# Mutating a nanobody against a bacterial PTS EIIB domain

Target, a bacterial PTS EIIB type-3 domain-containing protein: MKKIFLFCDAGMSTSLLVSKMLEVVNKHNLDIHIEANPCIKAQALIQDQKPDCVLLGPQVRFMLGKMEDICKPLNIPVDAIDSVAYGAMDGEKVLKSAIRMIKKSQAK

Starting nanobody: QLQLVESGGGLVQAGGSMRLSCAASGSISGYIMGWHRQAPGKQRELVAAIMRYGAGYDDSVKGRFTISRDNTKNTVYLQMNSLKVEDTAVYYCARVESSGGGKFYWGQGTQVTVSS

Predicted structure:
Amino acid sequence: MKKIFLFCDAGMSTSLLVSKMLEVVNKHNLDIHIEANPCIKAQALIQDQKPDCVLLGPQVRFMLGKMEDICKPLNIPVDAIDSVAYGAMDGEKVLKSAIRMIKKSQAK
Amino acid sequence: QLQLVESGGGLVQAGGSMRLSCAASGSISGYIMGWHRQAPGKQRELVAAIMRYGAGYDDSVKGRFTISRDNTKNTVYLQMNSLKVEDTAVYYCARVESSGGGKFYWGQGTQVTVSS
Repeated sequence: MKKIFLFCDAGMSTSLLVSKMLEVVNKHNLDIHIEANPCIKAQALIQDQKPDCVLLGPQVRFMLGKMEDICKPLNIPVDAIDSVAYGAMDGEKVLKSAIRMIKKSQAK
Repeated sequence: QLQLVESGGGLVQAGGSMRLSCAASGSISGYIMGWHRQAPGKQRELVAAIMRYGAGYDDSVKGRFTISRDNTKNTVYLQMNSLKVEDTAVYYCARVESSGGGKFYWGQGTQVTVSS
């Protein structure tokens, strides 16, 4: 099972995006876990659960450097969600991007 | 087996308000809960979703609809204000598993009809 963690500010529309991503997971019977949490919980959750991929909501893109500092020692790929895909609530595009990140991290 | 039962639908005039409830036979804590709707001849669409740390809304209902939950009663609500004729649909409650293929549990639906 692959784990994708999204981090955002509280009160963001991330619940809608995650639900749309999970619709795609369900449609294709993928063995993927997706959850979203506030950025303040990121270090503890990443260190405890070691997700396969970390995504940042666009409003917290400024935290990418800090998230890289947490994720790189653990060999966890991390990036900000594409702003166009986020604005469109394109769950499929965001999910495909996360899967590509996981596959690239496991190549070798 | 989890059961979700929607209630509160009915007929309402445009501009009016209505509150939907979704009673779950099991825990909703820690899950994503959502309201979807299906208008005649259209595909089912997600209009609101709530998880532990926040709620989100489709642009078509933002500012008019509010999703909320009561984990102690295993119940999810949809408060619908400033209703429009285009909000006419069957409204379905869903519980979404974050793991195991993203399994969705669906209610039977409750009809909302908005008349002009």

The site centred on a target helix carrying Ser15, Leu16, Leu22 and Asn26, beside a strand carrying His33 and Ile34. The nanobody's CDR2 lay around Ser15 and reached target Pro38 and Lys41, while CDR3 covered Leu22, Asn26 and the strand. Numbering is sequential along each chain and follows no antibody scheme.

All structures and effects were computed rather than measured, with each outcome resting on how a structure prediction rated the interface. Each step mutated the incumbent, the best nanobody so far, and was compared with it.

## Step 1: A49L and S99N

In CDR2, Ala49 sat against target Ser15 and Leu16, its backbone hydrogen-bonded to Ser15. In CDR3, Ser99 hydrogen-bonded to target His33. The pair was predicted to weaken binding greatly, and no reliable pose emerged. Leucine may have crowded the helix, though it was not tested alone.

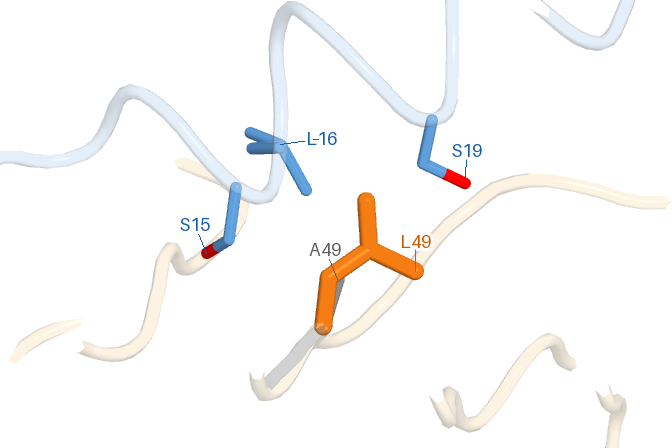
A49L overlaid on the earlier pose near target Ser15, Leu16 and Ser19, with the old side chain gray, the new one orange and target residues blue. These views use one predicted model apiece and draw its polar contacts as dashes; some don't hold up in repeat predictions, and the text doesn't count them.

## Step 2: M51N and Y53D

In CDR2, Met51 touched target Thr14, Ser15 and Ala36, while Tyr53 lay against Asn37, Pro38 and Lys41, hydrogen-bonding to the lysine. Predicted affinity was about the same, and the incumbent stayed. Asn51 kept only Ser15 and Asp53 only Pro38, suggesting that the lost contacts were dispensable.

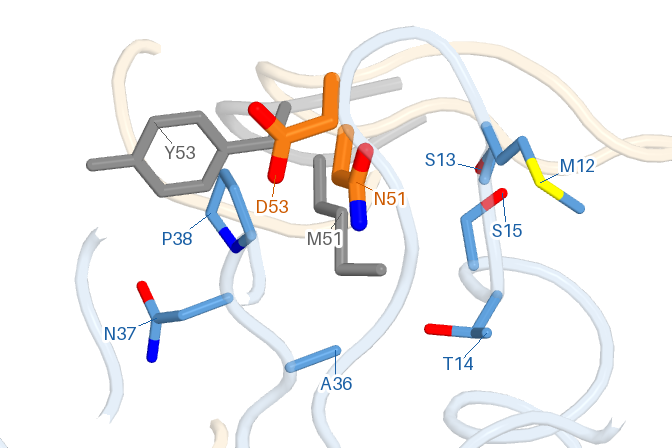
M51N and Y53D with target Met12 to Ser15 and Ala36 to Pro38.

## Step 3: Y57D and G102R

Tyr57 in CDR2 grazed target Leu16, and the backbone of Gly102 in CDR3 hydrogen-bonded to target Asn26. Predicted affinity was much lower. The nanobody could not be placed with confidence, leaving both the new charges and arginine's bulk as possible causes.

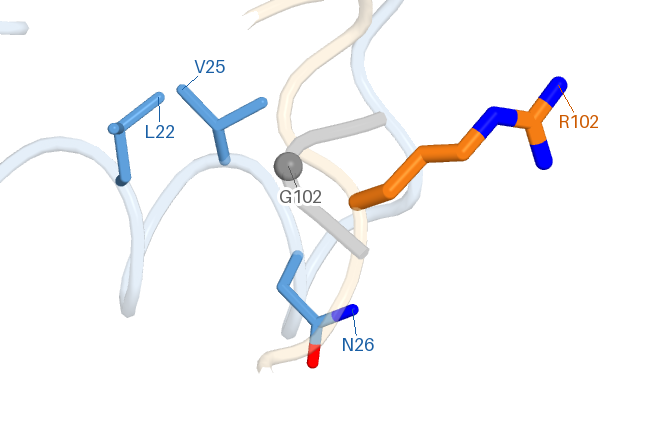
G102R overlaid on the earlier pose near target Leu22, Val25 and Asn26.

## Step 4: V96I

Val96 in CDR3 rested on target Leu22. The mutation was predicted to strengthen binding and was carried forward. Ile96 touched the same leucine, so its extra carbon probably filled out an existing hydrophobic contact while preserving valine's branched shape.

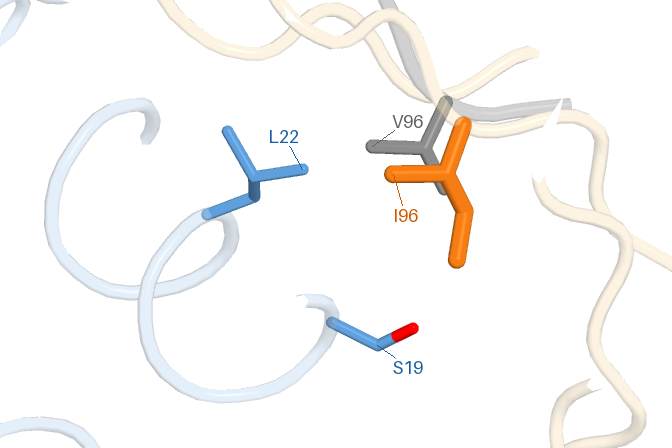
V96I beside target Ser19 and Leu22.

## Step 5: D58Y and G102S

Asp58 in CDR2 formed a salt bridge with target Lys20, and binder Gly102 had its backbone bond to target Asn26. Predicted affinity fell sharply, with no trustworthy pose to inspect. Tyrosine cannot supply the negative charge that paired with Lys20, a plausible cause, although Ser102 may also have contributed.

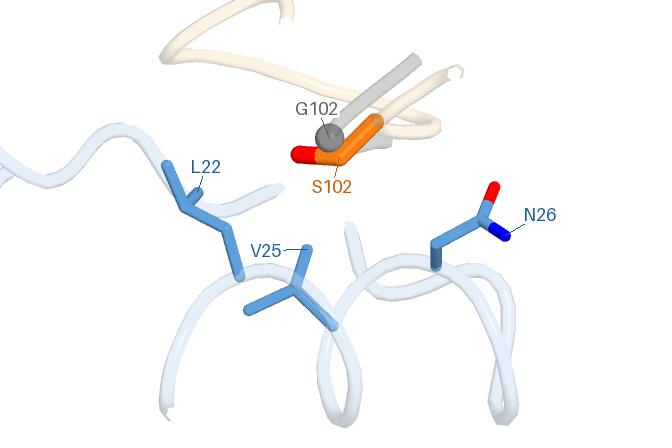
G102S beside target Leu22, Val25 and Asn26.

## Step 6: M51S and G56T

Binder Met51 contacted target Thr14, Ser15 and Ala36, and Gly56, also in CDR2, made a backbone hydrogen bond to Ser15. Together the mutations were predicted to weaken binding severely, and the pose was uncertain. Glycine permits close approaches and backbone angles that branched threonine may not have allowed.

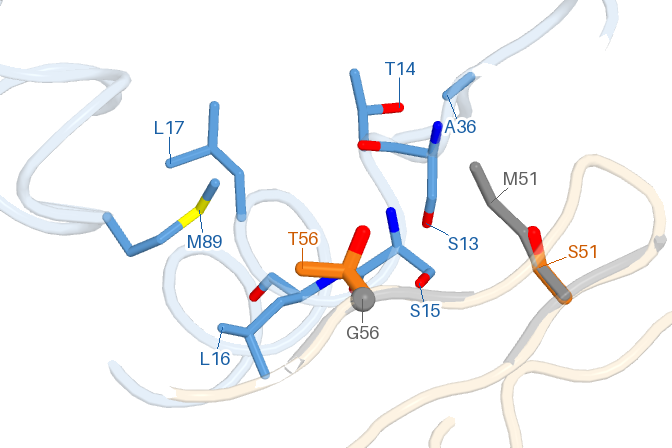
M51S and G56T overlaid on the earlier pose near target Ser13 to Leu17, Ala36 and Met89.

## Step 7: M51S

Binder Met51, with the same three contacts, was now mutated alone. Predicted affinity hardly moved, and the incumbent was retained. Ser51 hydrogen-bonded to target Ser15 through both side chain and backbone. Binder Gly54 gained a backbone bond to that serine, while Ala49 and Gly56 lost theirs. This tolerance pointed to G56T, alone or in combination, as the problem in step 6.

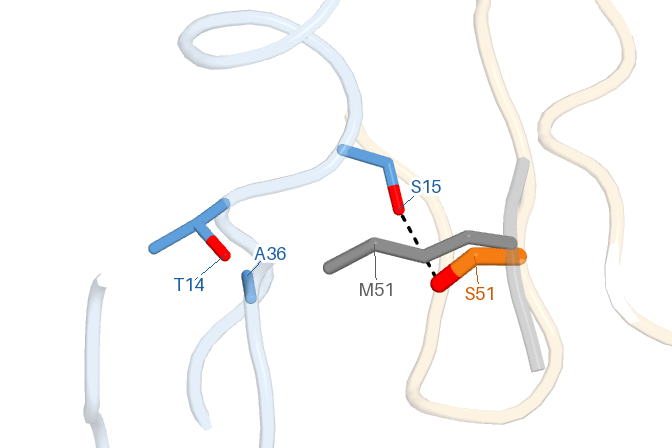
M51S beside target Thr14, Ser15 and Ala36.

## Step 8: I50Q and M51N

Ile50 in CDR2 only brushed target Ser15, while its neighbour Met51 still met Thr14, Ser15 and Ala36. Predicted affinity was higher, and this variant became the incumbent. Gln50 remained marginal, Asn51 touched Ser15, and binder Tyr53 gained a hydrogen bond to target Asn37. The loop may have settled differently, but neither mutation could be credited separately.

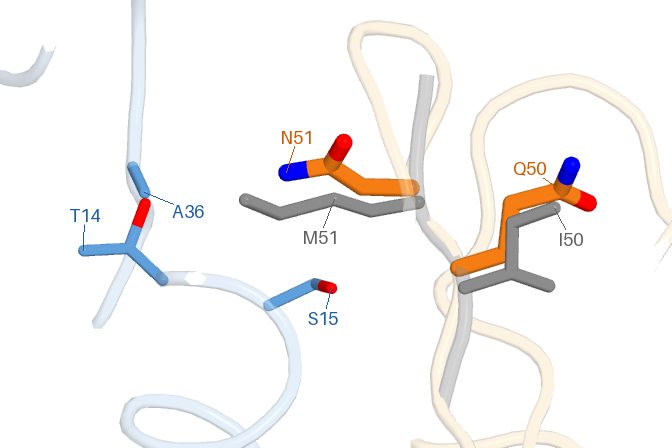
I50Q and M51N beside target Thr14, Ser15 and Ala36.

## Step 9: Y53W and G102A

Binder Tyr53 lay against target Asn37, Pro38 and Lys41, hydrogen-bonding to Asn37 and Lys41. Binder Gly102 offered only its backbone bond to target Asn26. The pair was predicted to strengthen binding, and both mutations were kept.

Trp53 rested on Pro38 and Lys41 without the hydrogen bonds. Ala102 kept its bond and added packing against target Leu22, Val25 and Asn26. Elsewhere in CDR3, Ser98 reached Leu22 and Gly101 paired backbones with target Ile32, while Ser98 lost its backbone pairing with target Ile34 and Ser99 lost its hold on His33. A methyl group on the helix, a broader aromatic ring, or both could explain the gain.

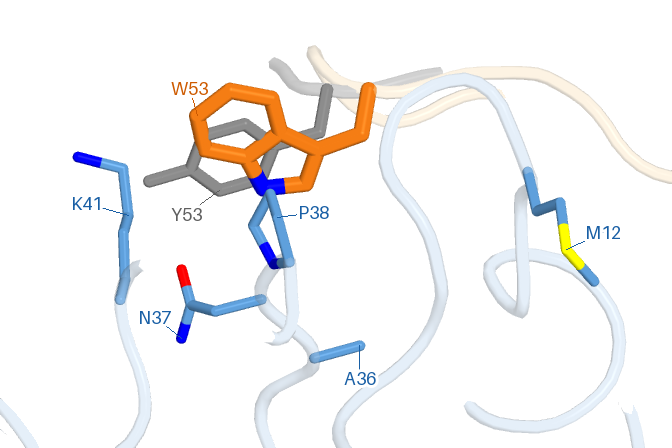
Y53W with target Met12, Ala36, Asn37, Pro38 and Lys41.

## Step 10: S98P

Ser98 in CDR3 touched target Leu22 and hydrogen-bonded to His33 and the backbone of Ile34. With proline, predicted affinity was lower. Pro98 paired backbones with Ile34, and both it and binder Ser99 leaned on His33, but the bond from binder Gly101 to target Ile32 disappeared. Losing the hydroxyl and stiffening the loop probably cost more than the new contacts returned.

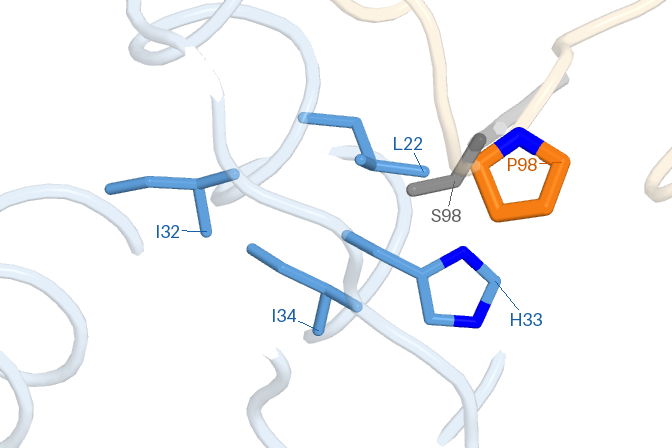
S98P with target Leu22, Ile32, His33 and Ile34.

## Step 11: S99N

Binder Ser99 now only skimmed target Met1 and His33. Predicted binding was essentially unchanged, and serine stayed. Asn99 was equally peripheral. This cast further suspicion on A49L in step 1, although position 99 had been more engaged then.

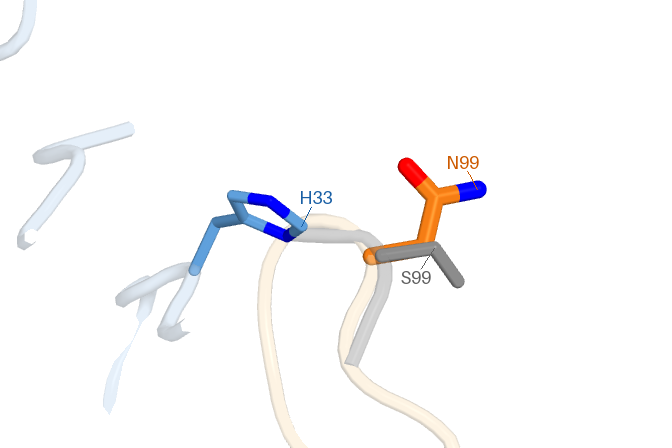
S99N beside target His33.

## Step 12: S98G and F104Y

In CDR3, Ser98 linked target Leu22 with His33 and Ile34, and Phe104 covered target Leu22, Glu23 and Asn26. A large drop in predicted affinity followed. Gly98 made backbone bonds to the strand, and Tyr104 hydrogen-bonded to the target backbone at Ser19 and Glu23, but neither lay against Leu22. Hydrogen bonds from framework His36 to target Glu23 and from binder Gly101 to target Ile32 were also lost. New bonds, including ones from binder Trp53 and Ser99, apparently could not offset these losses.

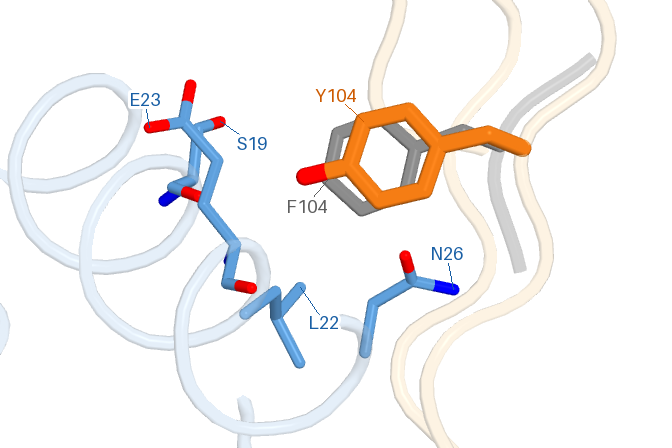
F104Y with target Ser19, Leu22, Glu23 and Asn26.

## Step 13: A55Y and S98Y

The backbone of Ala55 in CDR2 hydrogen-bonded to target Ser13, and binder Ser98 sat between target Leu22 and the strand. The mutations were predicted to weaken binding greatly. No dependable pose was found, but either aromatic ring may have been too large for a closely approaching loop.

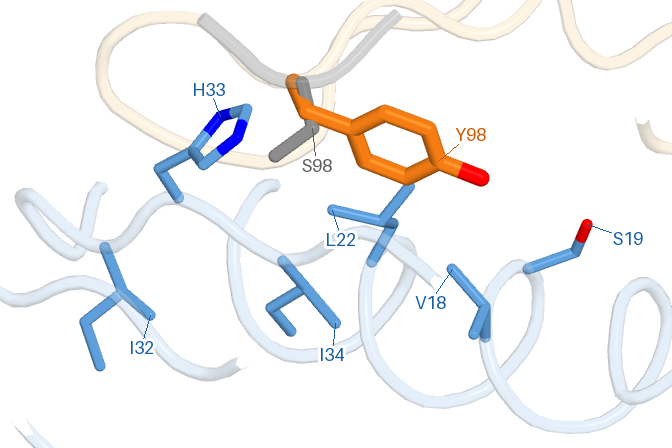
S98Y overlaid on the earlier pose near target Val18, Ser19, Leu22 and Ile32 to Ile34.

## Step 14: Q50L and A102H

Binder Gln50 scarcely reached target Ser15, whereas Ala102 nestled against target Leu22, Val25 and Asn26. Predicted affinity declined. Leu50 stayed marginal, and His102 retained only the backbone bond to Asn26. CDR3 rearranged its strand contacts, with Gly100 replacing Gly101 as the partner of target Ile32, and Ser98 left Leu22. Histidine probably fitted the helix less well than alanine, though Q50L could not be excluded.

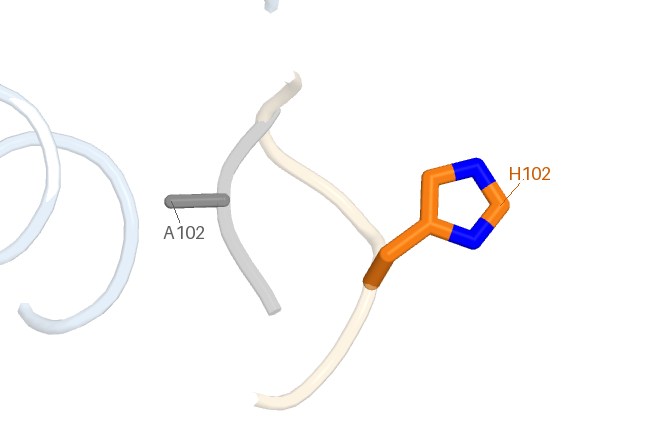
A102H, with the old binder overlaid on the new pose and no target residue near enough to draw.

## Step 15: G54S and A102Y

Gly54 in CDR2 made a backbone hydrogen bond to target Ser13, and binder Ala102 touched target Leu22, Val25 and Asn26. Binding was predicted to be far weaker, and the complex could not be modelled reliably. Excess bulk at 102 would fit steps 3 and 14, but serine could also have disturbed CDR2.

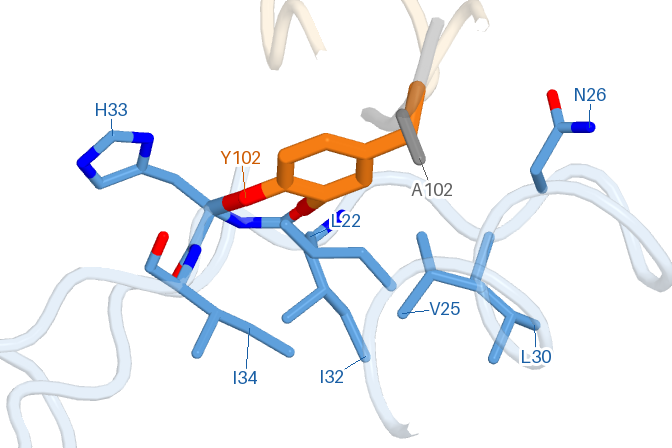
A102Y with target Leu22, Val25, Asn26, Leu30 and Ile32 to Ile34.

## Step 16: G101V

Gly101 in CDR3 paired backbones with target Ile32. This single mutation lowered predicted affinity steeply. Val101 lost that hydrogen bond and merely grazed target Leu30 and Asp31. The loop likely needed glycine's small size or flexibility to reach the strand.

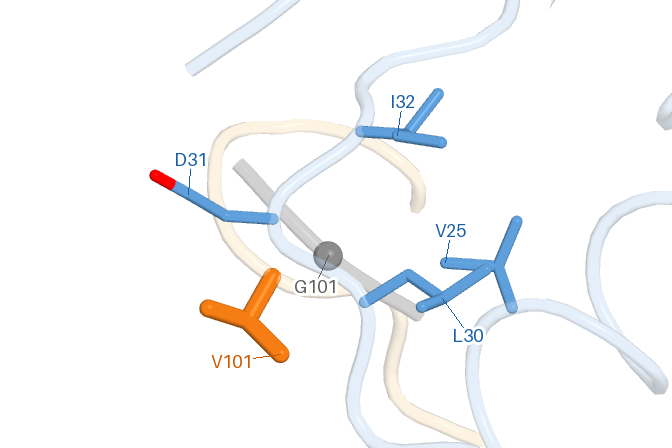
G101V with target Val25, Leu30, Asp31 and Ile32.

## Step 17: K103Q

Lys103 in CDR3 made only glancing contact with target Asn26. Predicted affinity stayed about level, and the incumbent stood. Gln103 had no consistent target contact, suggesting a minor role for this position, although binder Ser98 gained a hydrogen bond to target His33.

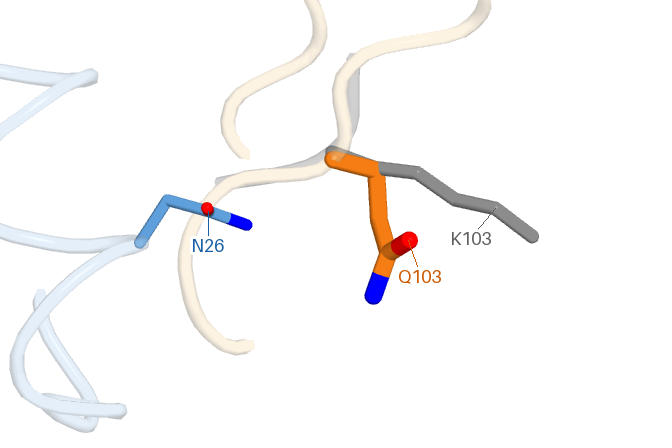
K103Q beside target Asn26.

## The final design and the target's preferences

The best design came from step 9 and carried I50Q, M51N, Y53W, V96I and G102A. Its interface was modelled confidently, and its predicted affinity was much higher than that of the starting nanobody.

Final nanobody: QLQLVESGGGLVQAGGSMRLSCAASGSISGYIMGWHRQAPGKQRELVAAQNRWGAGYDDSVKGRFTISRDNTKNTVYLQMNSLKVEDTAVYYCARIESSGGAKFYWGQGTQVTVSS

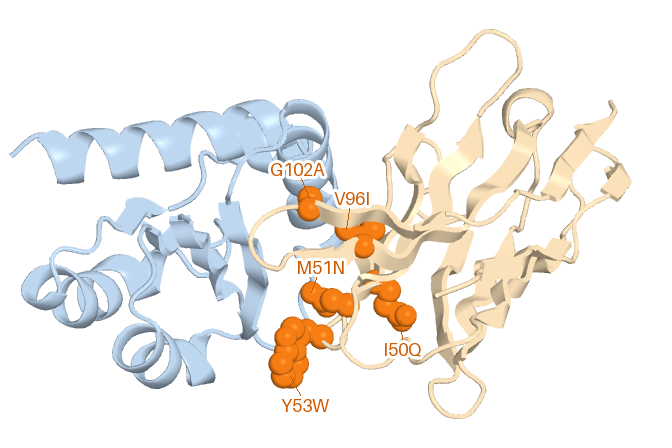
The final complex, with the target pale blue, the binder pale orange and side chains that differ from the start as orange spheres.

The predictions favored a close hydrophobic cover over target Leu22, made of binder Ile96, Phe104 and a small Ala102. Beside it, they favored Ser98 and Gly101, which let CDR3 hydrogen-bond along target Ile32 to Ile34.

Around target Ser13 and Ser15, they favored keeping binder positions 49 and 54 to 56 small, since the backbone made the hydrogen bonds there, though this evidence came from paired mutations. Polar Gln50 and Asn51 and aromatic Trp53 suited the rest of CDR2. Binder Asp58 supplied a charge partner for target Lys20, while framework His36 and Leu46, both untested, supported the target helix.

Binder positions 51, 99 and 103 tolerated polar replacements. The predictions argued against valine at 101 and proline at 98 and, less directly, against bulk at 98 or 102, removing the acid at 58, or trading packing on target Leu22 for extra hydrogen bonds.